# Mutations at the interface of a minibinder and a clostridial protein

The target was a formiminotransferase C-terminal subdomain domain-containing protein from Clostridia.

Target sequence: MLDFEMRYNLILSTDDVRVASYIAKGLVDIWGKEKIWARGIVREALEAQEARILTGIRDVEGVPPLKVLEYVRAVGMRFNVDVVAAEIVGDVSLRAVLSAAEQALMVEKIRPSQIRM

Starting binder sequence: DLLESFLKDGTVKAFKELENGNYVFYMYKDNGEIVFAEYDPENEELVKTLADDEEEAEEFFEAAQ

Modelled complex:
């Protein structure tokens, strides 16, 4: 089912579109195009350039956003490239956010009923 | 100036203006790469990505709105 997609973009410490493209292809190779799409871009203004990896995650349970970040960081190390920031474009499911928190905090399950708003 | 610098090292294959005033195009760079790009003339900002082949570049180009 493809009625919801998490748009998750990672900003790299390089201006090289080849590095961004290489890593983006690796994301799709690892998890499969039915679960994630990714593309490397470079944004360029008068005196600034930065590469980004754009992603759309269709299955946040099978492709946890934190694992996407970890993959990009790990491969980026080969090029002396870091992830300097990231952004979520549009809506994100609570499940996606909780999945990332569960992994980062080593909590097996954070129930939606525990969230105080 | 940003656009001129970008265009000098290749050959533009397709070009169009979007409703928002931005331009999209793809080109063969002199180094053999195929680049699809969008240029925002108001902010003088260029966004570019690599295409694997002309078919993919054309897909990016046709999808742009």

Nothing was measured; all structures and effects on binding were computed predictions.

## Binder strand 4 and the surroundings of target Arg39

The first mutation, Glu45→Lys, replaced a residue in binder strand 4 that formed a salt bridge with target Arg43. Following this change, the binder was predicted to bind far more weakly than the starting design. No reliable binding arrangement emerged, plausibly because lysine put a positive charge beside the arginine.

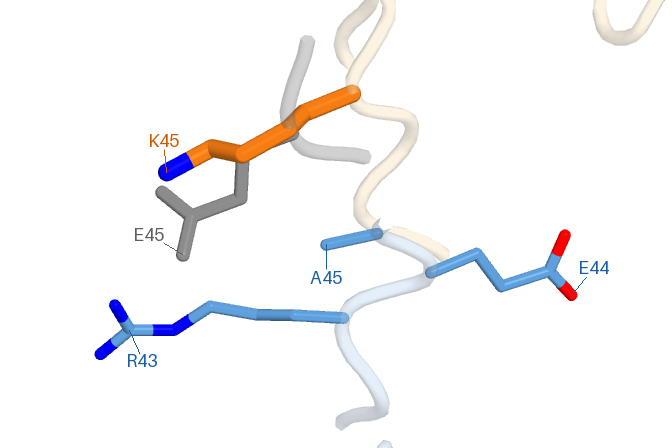
Binder Glu45→Lys, with the old side chain gray, the new one orange, and target Arg43, Glu44 and Ala45 blue. In every panel, a dashed line is a polar contact in that particular model; the text follows the consensus of the predictions, so the two can differ.

Binder Glu44→Ala shortened a strand 4 residue that only grazed target Glu44, Ala45 and Leu46. With alanine, computed binding came out about equal to that of the starting design, which was retained. The same faint contacts persisted, suggesting that the carboxylate contributed little.

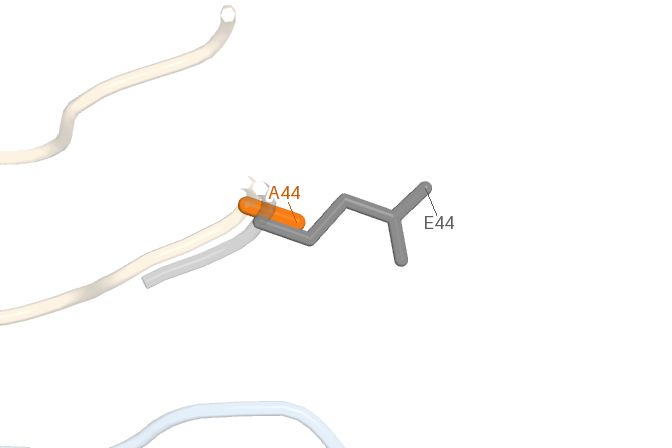
Binder Glu44→Ala, with no target residue near enough to draw.

Lys16→Arg/Phe25→Val/Ala51→Met altered binder strand 1, strand 2 and a loop, at positions without steady target contact. The modelled complex was likely tighter than the starting one, and this mutant became the best design so far. Met51 brushed target Arg39, which gained a hydrogen bond from binder Thr49, another from the Leu50 backbone and a salt bridge with Glu56. Binder Val47 lost its packing against target Arg43. The network around Arg39 may explain the gain, but no single mutation could be credited.

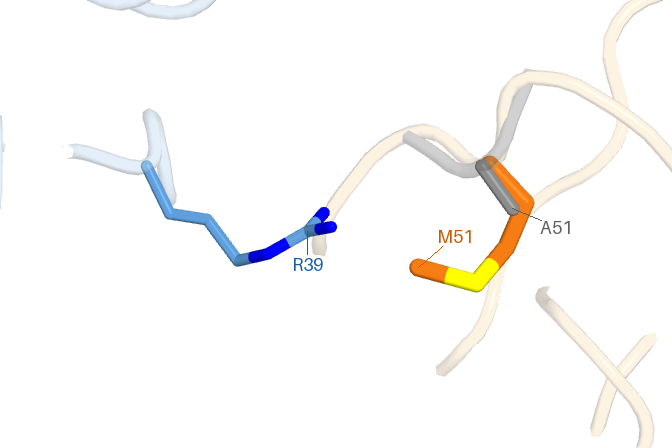
Binder Ala51→Met beside target Arg39.

Glu56→Trp, in binder helix 2, replaced the acidic partner of target Arg39. The mutant was predicted to stick to the target far worse than the best design so far. Tryptophan made no lasting contact, suggesting that a large ring could not stand in for the charge pair.

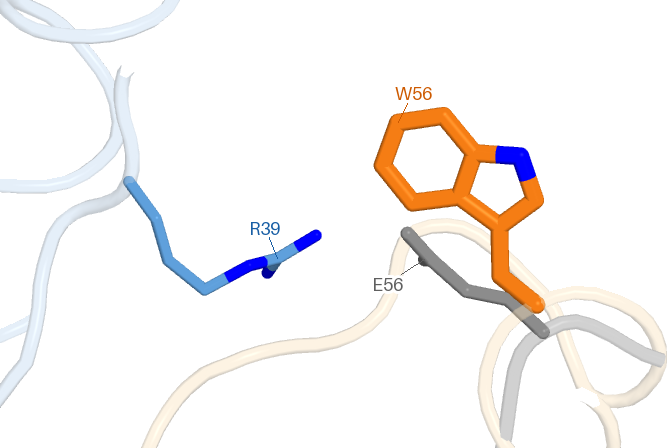
Binder Glu56→Trp beside target Arg39.

Binder Leu46→Lys changed a strand 4 residue whose backbone hydrogen-bonded to that of target Glu44. In terms of predicted binding, it made the binder far inferior to the best design so far. The complex could not be modelled with confidence. Lysine has the same backbone groups, so the leucine side chain may have helped hold the strand in position.

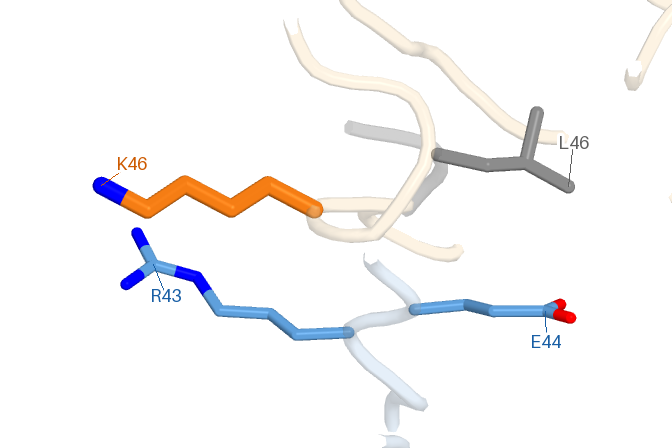
Binder Leu46→Lys, overlaid on the earlier design's pose, with target Arg43 and Glu44.

## The target's helical face and binder helix 1

Asp52→Tyr replaced a binder loop residue that formed a salt bridge with Lys25 on the target's helical face. In the model, this mutant behaved as a weaker binder than the best design so far. Tyrosine found no steady partner, and the lost charge pair was the likely cost.

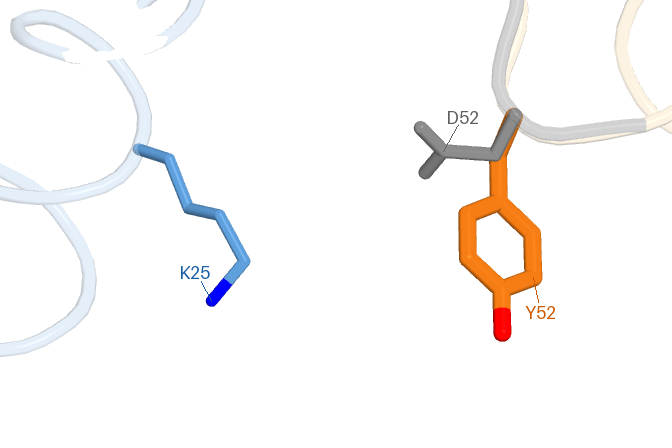
Binder Asp52→Tyr beside target Lys25.

Leu2→Phe/Val47→Trp/Leu50→Trp enlarged three binder side chains. Leu2, in helix 1, had rested against target Glu44 and Ala45; in strand 4, Val47 had met target Ile41, and Leu50 target Val17 and Arg18. Following these mutations, the binder was expected to bind far more weakly than the best design so far. Phe2 additionally reached target Leu46, and Trp47 target Arg43, Arg52 and Leu54, whereas Trp50 lost Arg18 but kept its backbone bond to target Arg39. The rings may have fitted poorly despite their wider reach, although their individual effects were not separated.

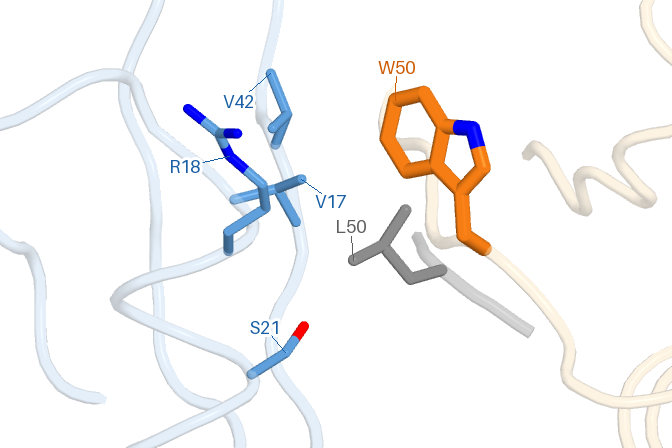
Binder Leu50→Trp among target Val17, Arg18, Ser21 and Val42.

Glu33→Lys/Glu44→Val/Leu50→Gln changed binder Glu33, which lay against target Arg18 from strand 3, along with the peripheral Glu44 and the leucine covering target Val17 and Arg18. With these mutations, predicted binding came out far weaker than for the best design so far. The binder had no dependable placement. Repulsion between Lys33 and target Arg18, or lost hydrophobic packing at position 50, could have contributed.

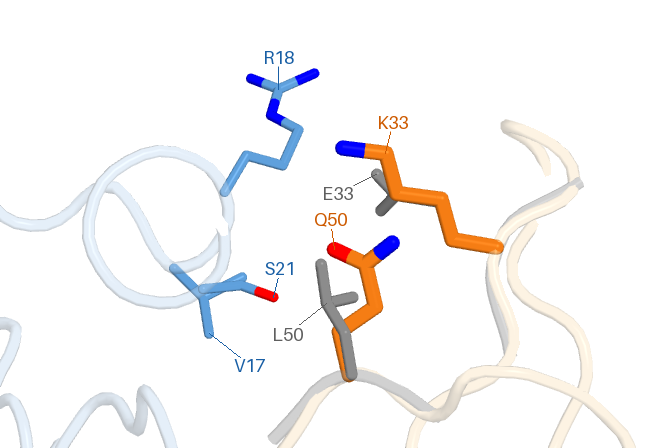
Binder Leu50→Gln/Glu33→Lys, overlaid on the earlier design's pose, with target Val17, Arg18 and Ser21.

Leu2→Val shortened the binder helix 1 residue that leaned on target Glu44 and Ala45. The computed complex was likely looser than with the best design so far. Val2 touched only target Glu44, and although binder Glu45 and Val47 gained packing against target Arg43, this apparently did not offset valine's shorter reach.

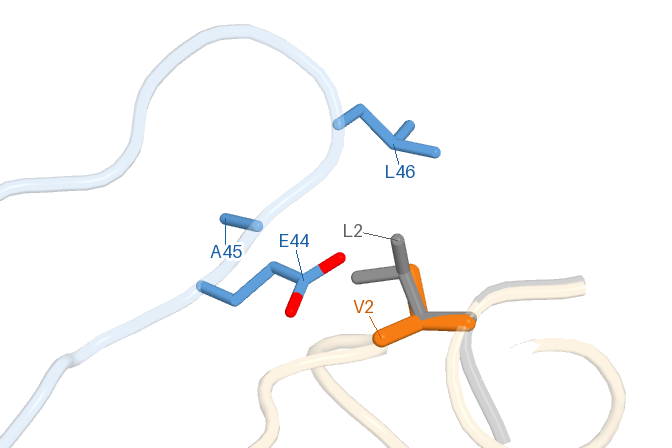
Binder Leu2→Val near target Glu44, Ala45 and Leu46.

## The paired strands and the binder helices

Glu45→Phe/Leu46→Ile/Met51→Gln involved binder Glu45, by then only skimming target Arg43 and Glu44; Leu46, backbone-bonded to target Glu44; and Met51, which brushed target Arg39. In terms of predicted binding, the mutant was inferior to the best design so far. Phe45 lay against Arg43, while Ile46 and Gln51 preserved the earlier contacts, but binder Leu2 lost its packing against target Glu44. That loss or the removal of an acid near Arg43 may have mattered.

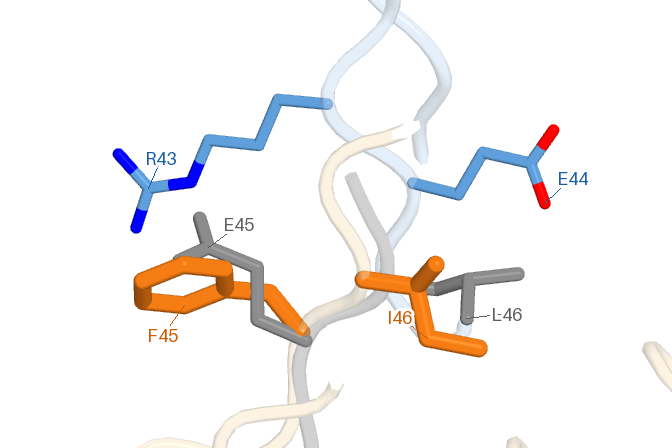
Binder Leu46→Ile/Glu45→Phe beside target Arg43 and Glu44.

Binder Glu44→Phe put a ring at the position that lightly touched target Glu44, Ala45 and Leu46. The mutant behaved computationally as a severely compromised binder relative to the best design so far, and no convincing complex was obtained. Because alanine had been tolerated, bulk seemed a likelier cause than loss of charge, though the faint original contacts did not explain the drop.

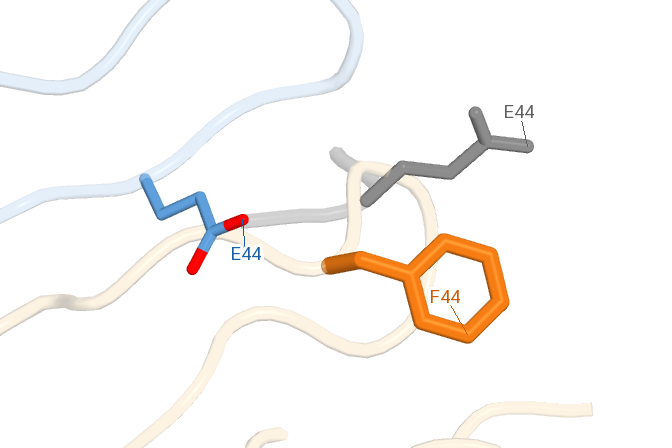
Binder Glu44→Phe, overlaid on the earlier design's pose, with target Glu44.

Leu2→Ile/Leu50→Asn/Glu56→Leu altered the binder's contacts with target Glu44 and Ala45, with Val17 and Arg18, and with Arg39, respectively. Following these mutations, the binder was predicted to bind far more weakly than the best design so far. Its position on the target was uncertain. Losing the Glu56 salt bridge and placing a polar group by target Val17 were both plausible causes.

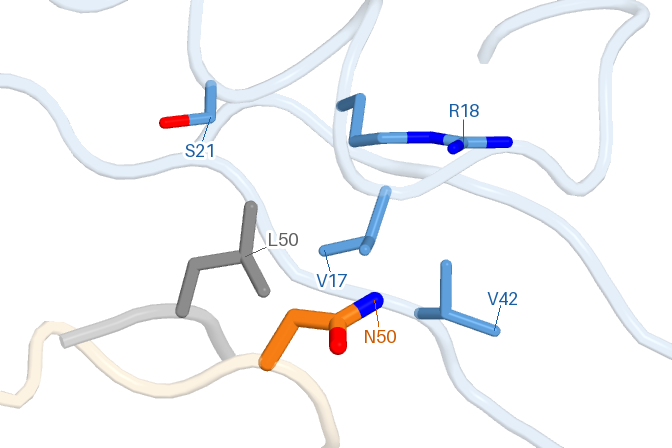
Binder Leu50→Asn, overlaid on the earlier design's pose, with target Val17, Arg18, Ser21 and Val42.

Glu45→Asn/Lys48→Glu/Thr49→Val fell entirely within binder strand 4. Glu45 had skimmed target Arg43 and Glu44. Lys48 had made backbone and packing contacts with target Val42 and a salt bridge with target Glu44, while Thr49 had hydrogen-bonded to target Arg39 and the Gly40 backbone. With these mutations, modelled binding came out far weaker than for the best design so far, and no trustworthy arrangement was found. Glu48 may have repelled target Glu44, and valine lacked threonine's hydrogen-bonding hydroxyl.

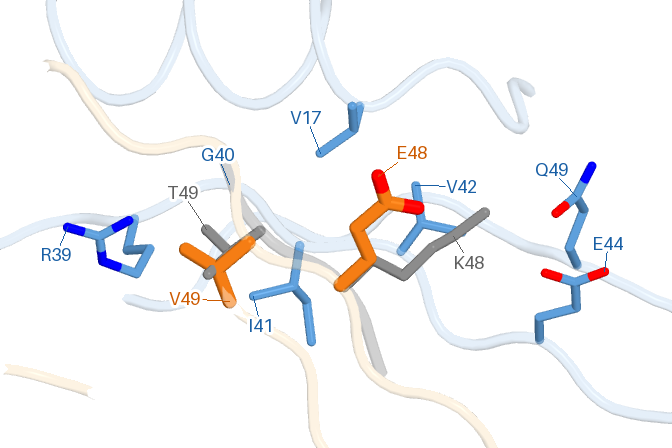
Binder Lys48→Glu/Thr49→Val, overlaid on the earlier design's pose, with target residues including Arg39, Gly40, Val42 and Glu44.

Phe60→Leu removed a ring in binder helix 2 that lay against target Arg39. The predicted complex was likely looser than with the best design so far. Leu60 scarcely reached the arginine, which also lost its hydrogen bonds to binder Thr49 and the Leu50 backbone. The flat ring had probably held Arg39 in position for those partners.

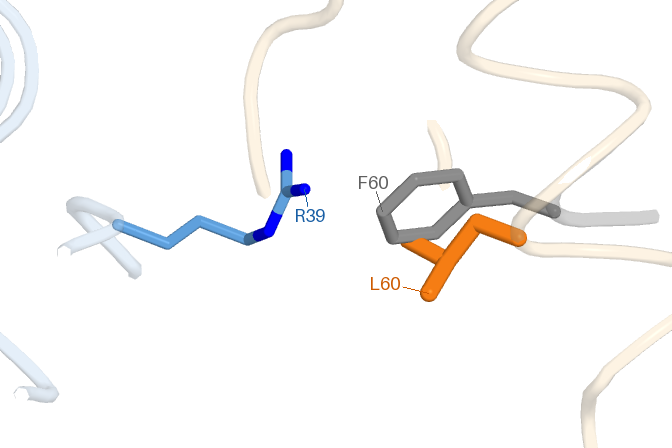
Binder Phe60→Leu beside target Arg39.

Lys48→Tyr replaced the binder strand 4 residue that paired with target Val42 and formed a salt bridge with target Glu44. The mutant was predicted to stick to the target better than the best design so far, and took its place. Tyr48 kept the backbone bond and packed against target Val17, Val42 and Glu44, while binder Val47 regained target Arg43. Covering the two valines with an aromatic ring apparently outweighed the lost salt bridge.

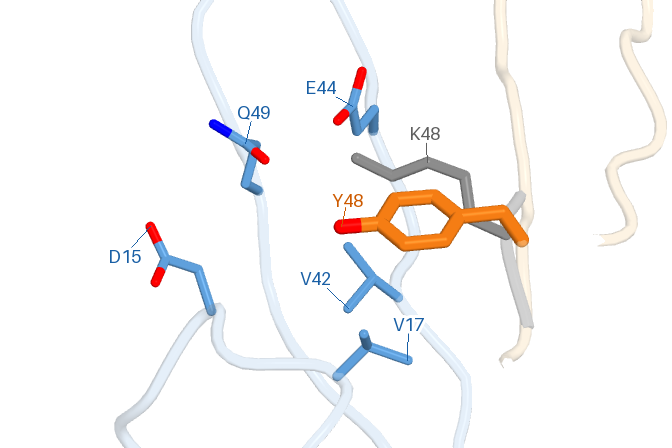
Binder Lys48→Tyr among target Asp15, Val17, Val42, Glu44 and Gln49.

Leu7→Lys changed a binder helix 1 residue with no persistent target contact. In terms of computed binding, it left the binder on par with the best design so far and was not kept. Lys7 likewise made no steady contact, which may explain the tolerance, although binder Leu2 lost its packing against target Glu44 and Ala45 without evident cost.

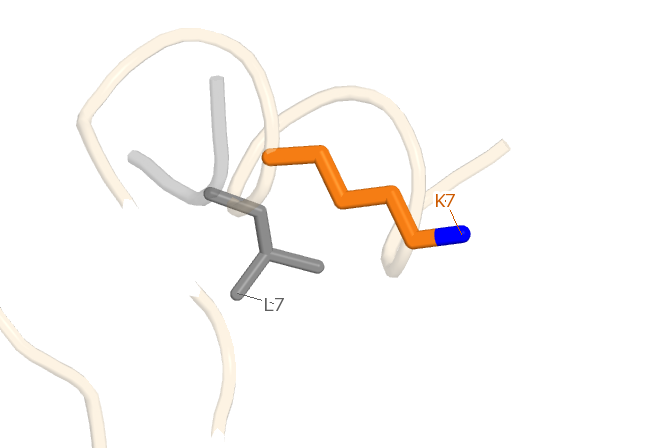
Binder Leu7→Lys, with the old binder overlaid on the new pose and no target residue near enough to draw.

## The whole interface

The best design overall carried Lys16→Arg/Phe25→Val/Lys48→Tyr/Ala51→Met. Its interface was modelled with confidence, and its predicted binding was far better than that of the starting design.

Final binder sequence: DLLESFLKDGTVKAFRELENGNYVVYMYKDNGEIVFAEYDPENEELVYTLMDDEEEAEEFFEAAQ

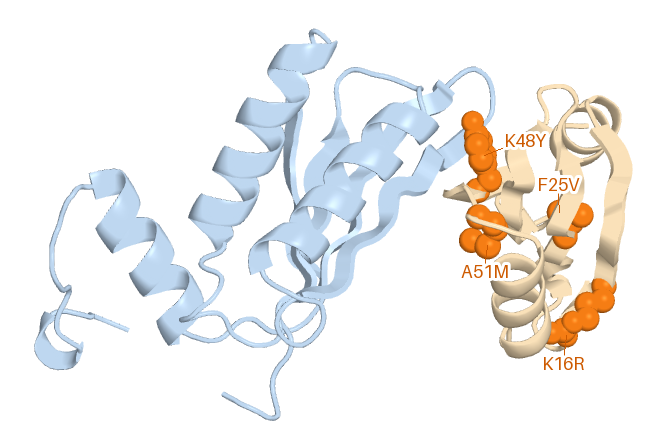
The final complex, with the target pale blue, the binder pale orange and side chains that differ from the start as orange spheres.

The predictions favored a binder whose strand 4 paired, through the backbones of Leu46 and Tyr48, with target Glu44 and Val42. The patch around target Val17 suited an aromatic ring at binder position 48 and apparently leucine at 50, although the latter was only varied in combination. Target Arg39 was best served by an acid at binder position 56, a ring at 60 and probably the Thr49 hydroxyl. Acids at binder positions 45 and 52 complemented target Arg43 and Lys25, and leucine was preferred to valine at position 2. The predictions argued against removing those acids, placing lysine at binder position 46, putting a bulky ring at 44, or enlarging positions 2, 47 and 50 together.